# Fitting an antibody to a riboflavin kinase

The target is a riboflavin kinase from an unclassified Candidatus Bathyarchaeota archaeon. Its site combines a helical stretch bearing charged and aromatic side chains with nearby strands and loops, and the binder is an antibody Fv. The structures and binding effects described here are computed predictions, however plausible, and none is measured.

Target sequence: MFHYFGEGTLPETLVIKGKVFSGSGEGAKYVKLPWVKKQIAAKCGFTPYPGTLNVRLVEKNFVLKDLAKKVKAVEISSKEGFCRGVCFRAIFKDSTECVIVLPEITGYPDNIVEIVAPVNLREKFGLKDGETVEVKIVLE

Starting antibody: VH: EVQLVESGGGLVQPGGSLRLSCSASGFTFNDNDMHWVRQVPGKGLVWISFTNASGTDTAYADSVRGRFIISRDNAKNTLYLEMNNLRGEDTAVYYCAREEQALRDWGQGTLVTVSS VL: DIQLTQSPDSLAVSLGERATINCKSSQSLYSAWLNANLLNWYQQRPGQPPRLLIHWASNRASGVPDRFSGSGFGTDFTLTITSLQAEDVAIYYCQQEKGRKYTFGQGTKLEIK

This is the structural model for those sequences.
């Protein structure tokens, strides 16, 4: 299991910034699927809060899809015609281990990040729409 | 067996307030988003509001935003709708609905009448 | 907000015949996340609460007879009722869950000719 907040050598991270916004809830519907929830629990080491935090990136040149070839992303297998997903391990606001979920969809927006955590991040950090947040993607 | 039972409807004057309750049984209440939907007698269905399973996220139709407050008490398996500054146009049957792959389970509704 | 317009507003169909109800959305209801169109169909018989018929355009809910079917993609959707029976007299509503604010179509009243 990965231990970001342990003694010893810290893994390399990539910091991205974005603004919180209210999405359509489609990512939350995806995370609630039983086979998605089970895979996040088994592969990422936490039971996901049944929701996503939507963040619109401020970085112009960052493409999350290209990062999948350079880091150990976690695959979420498809079932019964649902699309596959990829998870990137991350740390939210230097305190909460989470994952960024990227669906394998042609034309998925390059500037949107959906974050899944073991807790409700809006509640934990008192987040409001328009607030700027940082997320550290774990590169190992 | 899933059951949703609305209560708290009645006659109220314009500008008044009313609190609706929806008692839930037959499922794990904390697992589901919950909704209020209303229907003016003889008219169509109008979505009003939802709250997520934990009660931490909500949304409202424009016609009720700022006047109605959705909430839930997961320890009591109860959904609420606090209705303030009521208007004649709020006269309707109010349904409680459970989201489980669409609005799958509905109560029988409670009638709210706003009249002088 | 996403507007849903049903057609026709009402129709009368003979017992045993086929009824077709259309729903048109002001925006695409396709979800790439779910690889599905987020449109649902409900039946409301007189004096009763609504009953779910179809989930996500084409998935029949448990206990709904095979004579009910849904189809469509993007902005155009159809509910089809074959072998119409007297118990099918009701108002039918489409409803979208693509947006945070759900909306319903205005309803289509189905009667027996």
């Amino acid at each position: 299991m990965f231990h970001y907040f342990g003694e010893g050598t810290l893994p390399e991270t990539l910091v991205i910034k974005g603004k919180v916004f209210s999405g359509s809830g489609e990512g939350a519907k995806y995370v609630k699927l039983p086979w998605v929830k089970k895979q996040i629990a088994a592969k990422c080491g936490f039971t996901p809060y049944p929701g996503t935090l939507n963040v619109r990136l401020v970085e112009k040149n960052f493409v999350l899809k290209d990062l999948a070839k350079k880091v150990k992303a976690v695959e979420i297998s498809s079932k019964e015609g649902f699309c596959r997903g990829v998870c990137f391990r991350a740390i939210f606001k230097d305190s909460t281990e989470c994952v960024i979920v990227l669906p394998e969809i042609t034309g998925y927006p390059d500037n949107i990040v959906e974050i899944v955590a073991p807790v409700n991040l809006r509640e934990k950090f008192g987040l409001k729409d328009g607030e700027t947040v940082e997320v550290k993607i774990v590169l190992e | 067996e899933v059951q949703l039972v609305e209560s708290g409807g009645g006659l109220v004057q314009p500008g008044g307030s009313l609190r609706l309750s929806c008692s839930a049984s037959g499922f794990t209440f904390n697992d589901n988003d919950m909704h209020w939907v209303r229907q003016v007698p003889g008219k169509g269905l109008v979505w009003i509001s939802f709250t997520n399973a934990s009660g931490t996220d909500t949304a409202y139709a424009d016609s009720v935003r700022g006047r109605f407050i959705i909430s839930r008490d997961n320890a009591k398996n109860t959904l609420y709708l606090e209705m303030n500054n009521l208007r004649g146009e709020d006269t309707a049957v109010y349904y409680c609905a459970r989201e489980e792959q669409a609005l799958r389970d509905w109560g029988q509704g409670t009638l709210v009448t706003v009249s002088s | 907000d996403i507007q849903l317009t049903q057609s026709p507003d009402s129709l009368a169909v003979s017992l045993g015949e086929r009824a077709t109800i259309n729903c048109k959305s002001s925006q695409s209801l396709y979800s790439a996340w779910l690889n599905a169109n987020l449109l649902n169909w409900y039946q409301q018989r007189p004096g009763q609460p609504p009953r779910l018929l179809i989930h996500w355009a084409s998935n029949r809910a448990s206990g709904v007879p095979d004579r009910f079917s849904g189809s469509g993609f993007g902005t155009d959707f159809t509910l089809t009722i074959t072998s119409l029976q007297a118990e099918d007299v009701a108002i039918y509503y489409c409803q979208q869950e693509k947006g945070r604010k759900y909306t319903f179509g205005q309803g289509t009243k189905l009667e027996i000719k």

Numbering runs sequentially along each chain. Initially, light-chain Trp33 lies against a target patch that includes Tyr30, Val101 and Tyr108. Heavy-chain Glu99 and light-chain Glu97 form salt bridges with target Lys29, and heavy-chain Asp33 pairs with target Lys32.

## CDR-H2 and target Tyr49

What does isoleucine in place of heavy-chain Asn52 do?

Result: The design comes out about level with the start in the prediction, so asparagine stays. Isoleucine gives up the hydrogen bond to target Tyr49 and finds no lasting contact, suggesting that this bond alone contributes little.

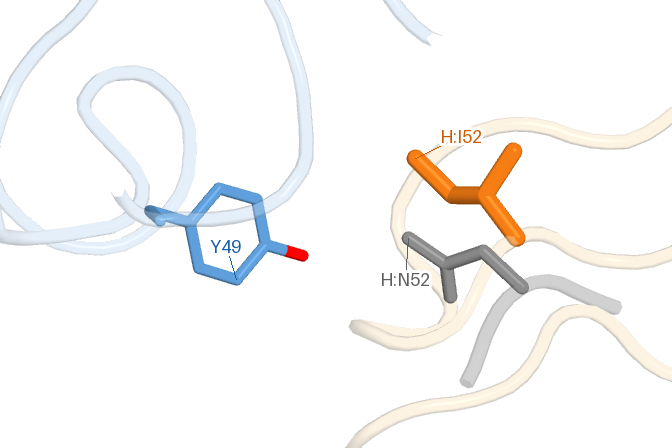
Isoleucine (orange) in place of heavy-chain Asn52 (gray), with target Tyr49 (blue). In every panel, a dashed line is a polar contact in that particular model; the description keeps to bonds found in a majority of the models.

How does aspartate in place of heavy-chain Asn52 fare?

Result: It comes out ahead in the prediction and becomes the best design so far. Aspartate keeps the hydrogen bond to target Tyr49. Nearby, heavy-chain Ala53 now rests against that tyrosine, while heavy-chain Ser54 bonds to it through the backbone and meets target Asn120. The gain may come from a better-seated loop.

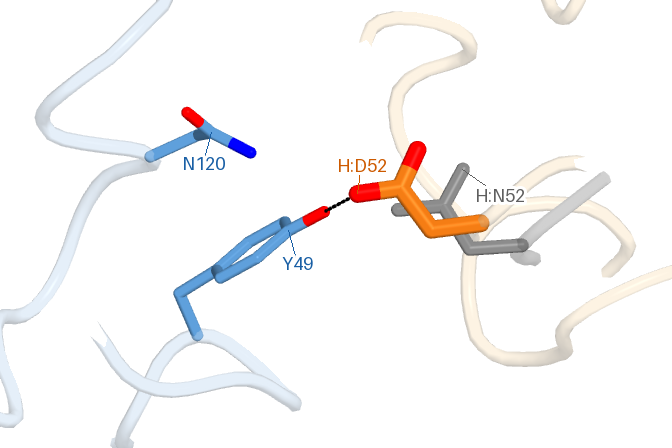
Aspartate in place of heavy-chain Asn52, with target Tyr49 and Asn120.

## CDR-L1 and target Glu26

With heavy-chain Asp52 carried forward, what follows from histidine in place of light-chain Ser31?

Result: The prediction puts this design far behind, and serine stays. Serine sits against target Glu26 and hydrogen-bonds to it. The ring may be too bulky here, but the model cannot place it reliably, so that explanation is tentative.

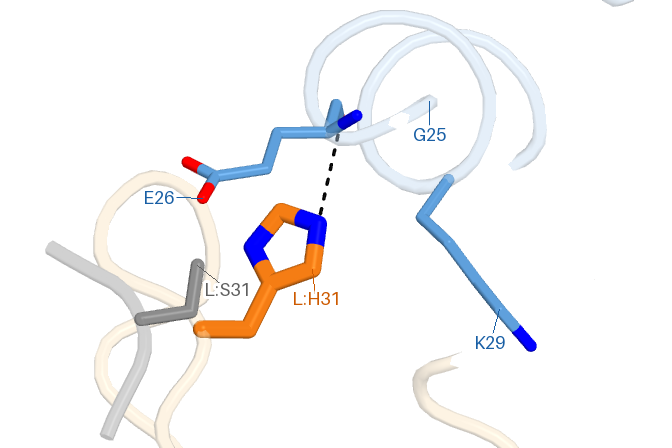
Histidine in place of light-chain Ser31, with target Gly25, Glu26 and Lys29.

## CDR-H2 between target Tyr49 and Glu123

Does methionine in place of heavy-chain Thr56 change the outcome?

Result: The design is roughly level in the prediction and is set aside. In the best design so far, threonine lies against target Glu123, and the longer, flexible methionine does the same. Light-chain Ser31 loses its packing against target Glu26, at no evident net cost.

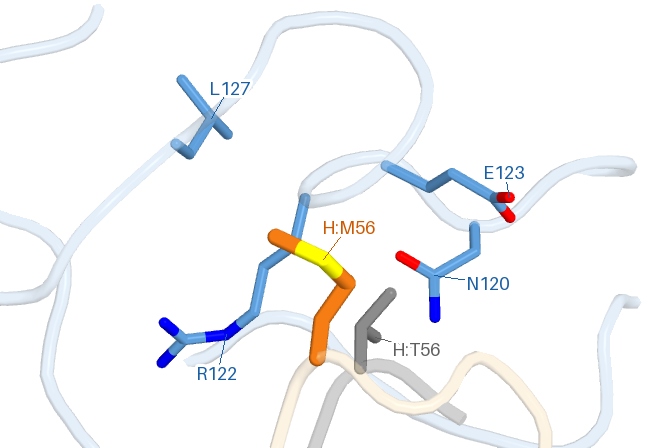
Methionine in place of heavy-chain Thr56, with target Asn120, Arg122, Glu123 and Leu127.

What about proline in place of heavy-chain Ala53?

Result: This comes out about even in the prediction, leaving alanine in place. Alanine rests on target Tyr49, whereas proline only grazes target Tyr49 and Pro50. Close packing at this position appears dispensable.

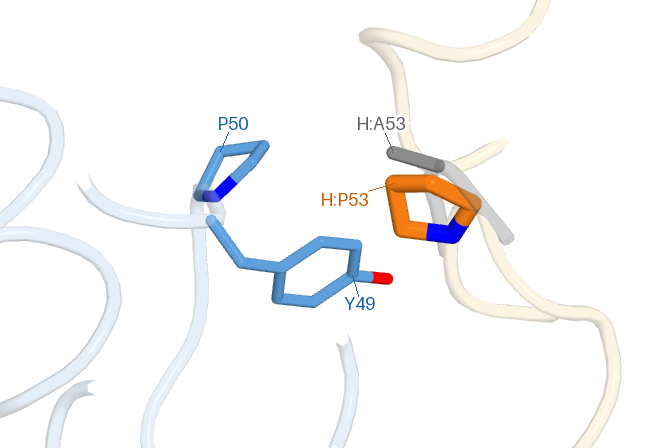
Proline in place of heavy-chain Ala53, with target Tyr49 and Pro50.

How does tyrosine in place of heavy-chain Thr56 compare?

Result: The design comes out ahead in the prediction, and the mutation is kept. Tyrosine lies against target Glu123 as threonine does, while packing is lost between heavy-chain Ala53 and target Tyr49, and between light-chain Ser31 and target Glu26. A broad, rigid ring may cover this surface better than threonine or methionine, though the contacts alone do not explain the gain.

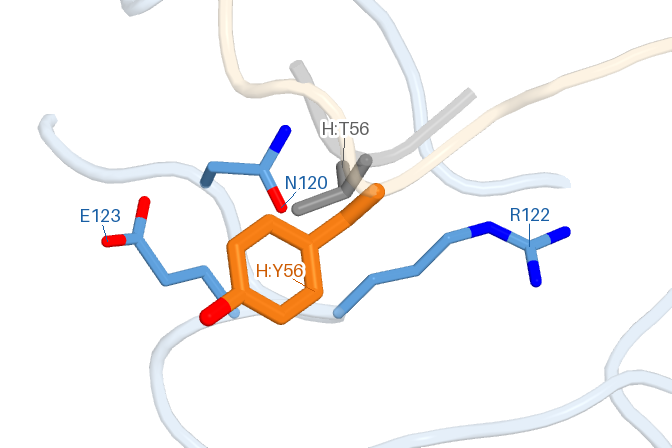
Tyrosine in place of heavy-chain Thr56, with target Asn120, Arg122 and Glu123.

## The light chain along the target helix and loops

The best design so far carries heavy-chain Asp52 and Tyr56. What happens with arginine in place of light-chain Ser31?

Result: It falls behind in the prediction and is dropped. Arginine touches target Glu26 but, despite their opposite charges, forms no salt bridge to replace serine's hydrogen bond. Some contacts appear elsewhere, yet light-chain Ala32 and Trp33 both lose contact with target Ile105. The long side chain probably disturbs the loop's fit.

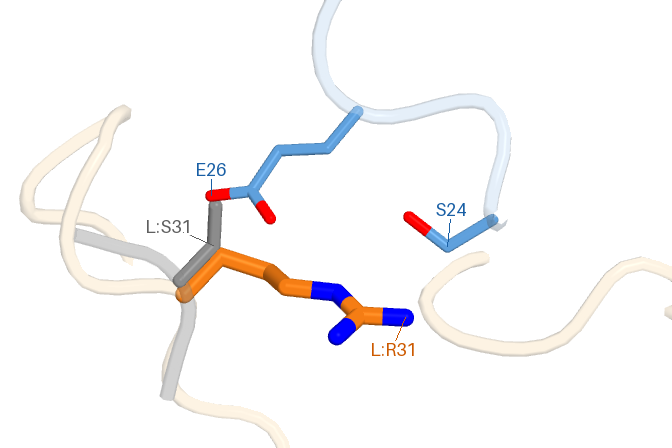
Arginine in place of light-chain Ser31, with target Ser24 and Glu26.

What is the effect of aspartate in place of light-chain Leu34?

Result: The design comes out behind in the prediction, so leucine remains. Leucine nestles against target Lys29 and Tyr30. Aspartate bonds to the backbone of that tyrosine but brings a negative charge close to target Glu26, and light-chain Asn35 loses its hold on target Gly81. Lost nonpolar packing and charge repulsion are both plausible causes.

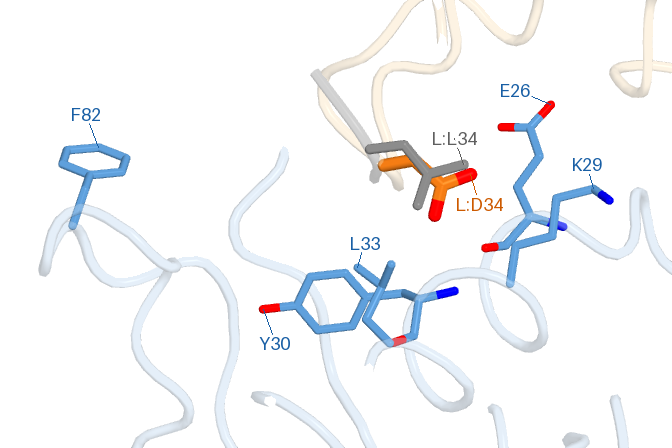
Aspartate in place of light-chain Leu34, with target Glu26, Lys29 and Tyr30.

Where does serine in place of light-chain Gly99 leave the design?

Result: The prediction is essentially unchanged, and glycine stays. Both residues merely brush target Ser24. Light-chain Arg100 gains a contact with that target serine, without apparent benefit.

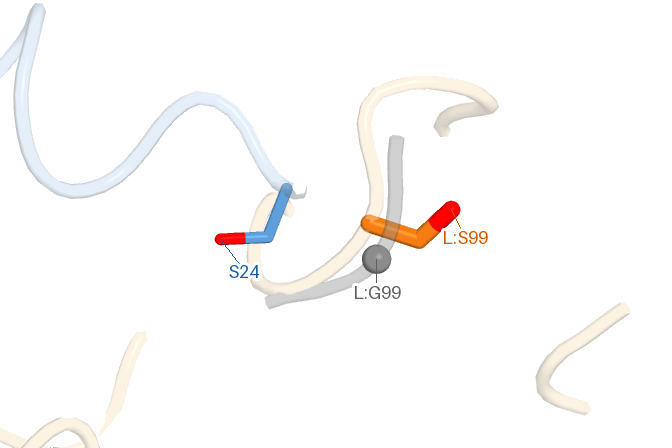
Serine in place of light-chain Gly99, with target Ser24.

What comes of phenylalanine in place of light-chain Tyr102?

Result: The two designs come out about level in the prediction, and tyrosine is retained. Removing the hydroxyl removes a hydrogen bond to target Lys29 and leaves the ring without a stable target contact. The antibody glutamates paired with that lysine may make the bond redundant.

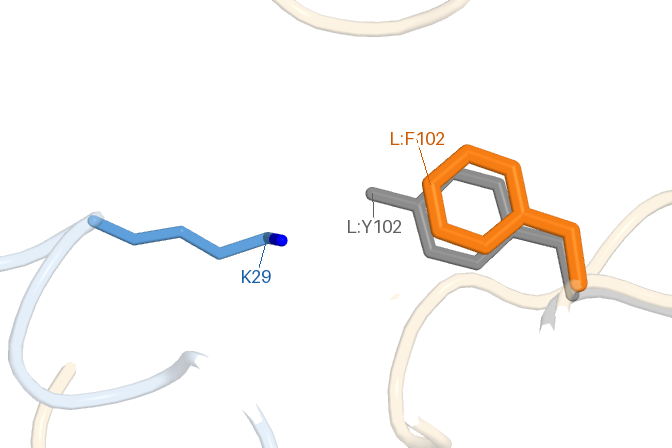
Phenylalanine in place of light-chain Tyr102, with target Lys29.

How does the design respond to histidine in place of light-chain Leu34?

Result: In the prediction it lands behind the best design so far and is discarded. Histidine keeps leucine's contacts with target Lys29 and Tyr30, reaches target Glu26 and bonds to the tyrosine's backbone. Meanwhile, heavy-chain Ser54 loses contact with target Asn120. Since aspartate also gains that backbone bond and falls behind, this position seems to prefer a nonpolar side chain.

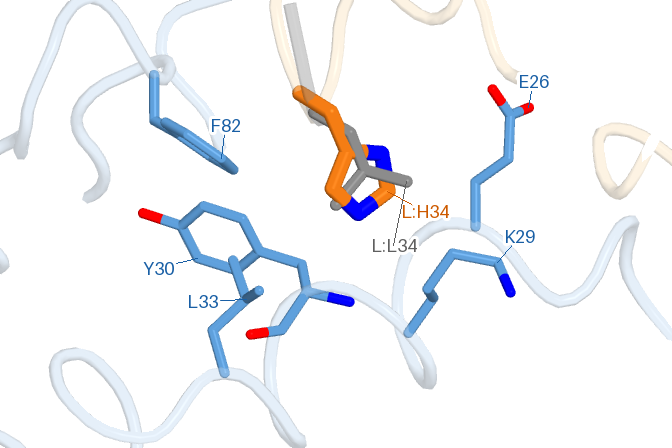
Histidine in place of light-chain Leu34, with target Glu26, Lys29 and Tyr30.

What does isoleucine in place of light-chain Asn35 bring?

Result: The prediction shows little difference, so asparagine stays. Isoleucine loses the hydrogen bond to the backbone of target Gly81 but extends its packing from that glycine to target Phe82 and Cys83. The added nonpolar contact may offset the missing bond.

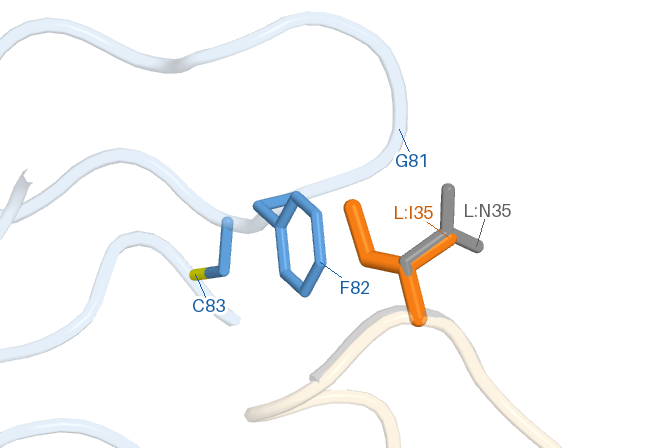
Isoleucine in place of light-chain Asn35, with target Gly81, Phe82 and Cys83.

And isoleucine in place of light-chain Leu38?

Result: This design runs about even in the prediction and is not carried forward. Leucine skims target Glu26, whereas isoleucine settles against target Lys29. Other contacts appear too, including heavy-chain Tyr56 against target Arg122, so extra contacts need not mean stronger predicted binding.

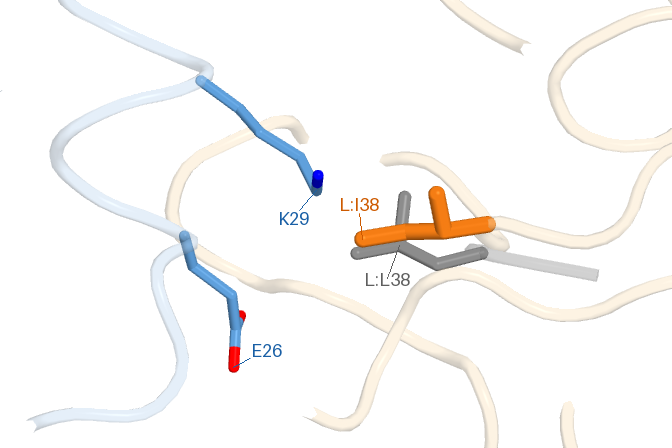
Isoleucine in place of light-chain Leu38, with target Glu26 and Lys29.

How does glutamate in place of light-chain Ser31 turn out?

Result: It comes out far behind in the prediction, and serine is kept. The hydrogen bond to target Glu26 gives way to two acidic side chains pressed together. Light-chain Trp33 also loses target Ile105, and light-chain Lys98 loses target Glu26. Repulsion probably contributes, but histidine and arginine also fall behind, pointing to size as a shared problem.

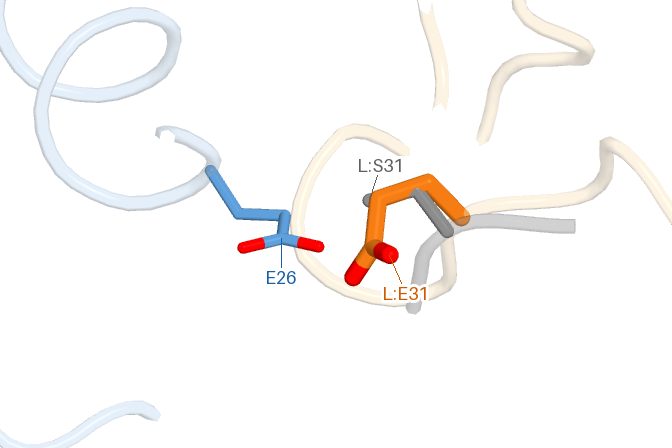
Glutamate in place of light-chain Ser31, with target Glu26.

## The whole interface

The best design overall has aspartate in place of heavy-chain Asn52 and tyrosine in place of heavy-chain Thr56. It comes out far ahead of the start in the prediction, with moderate confidence in the modelled interface.

Its sequence: VH: EVQLVESGGGLVQPGGSLRLSCSASGFTFNDNDMHWVRQVPGKGLVWISFTDASGYDTAYADSVRGRFIISRDNAKNTLYLEMNNLRGEDTAVYYCAREEQALRDWGQGTLVTVSS VL: DIQLTQSPDSLAVSLGERATINCKSSQSLYSAWLNANLLNWYQQRPGQPPRLLIHWASNRASGVPDRFSGSGFGTDFTLTITSLQAEDVAIYYCQQEKGRKYTFGQGTKLEIK

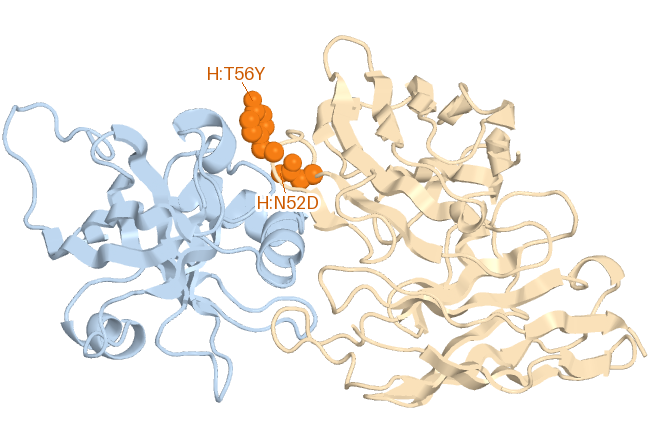
The final complex, with the target pale blue, the antibody pale orange and the mutated side chains as orange spheres.

The predictions favor aspartate at heavy-chain position 52, hydrogen-bonding to target Tyr49, and tyrosine at heavy-chain position 56, against target Glu123. On the light chain, they favor a small hydrogen-bonding serine at position 31 beside target Glu26, and a nonpolar leucine at position 34 against target Lys29 and Tyr30. The modelled interface also rests on light-chain Trp33 in its largely hydrophobic patch and on acidic partners for target Lys29 and Lys32, although no mutation tests these.

The choices to avoid, by these predictions, are larger side chains at light-chain position 31, polar ones at light-chain position 34, and new negative charge next to target Glu26.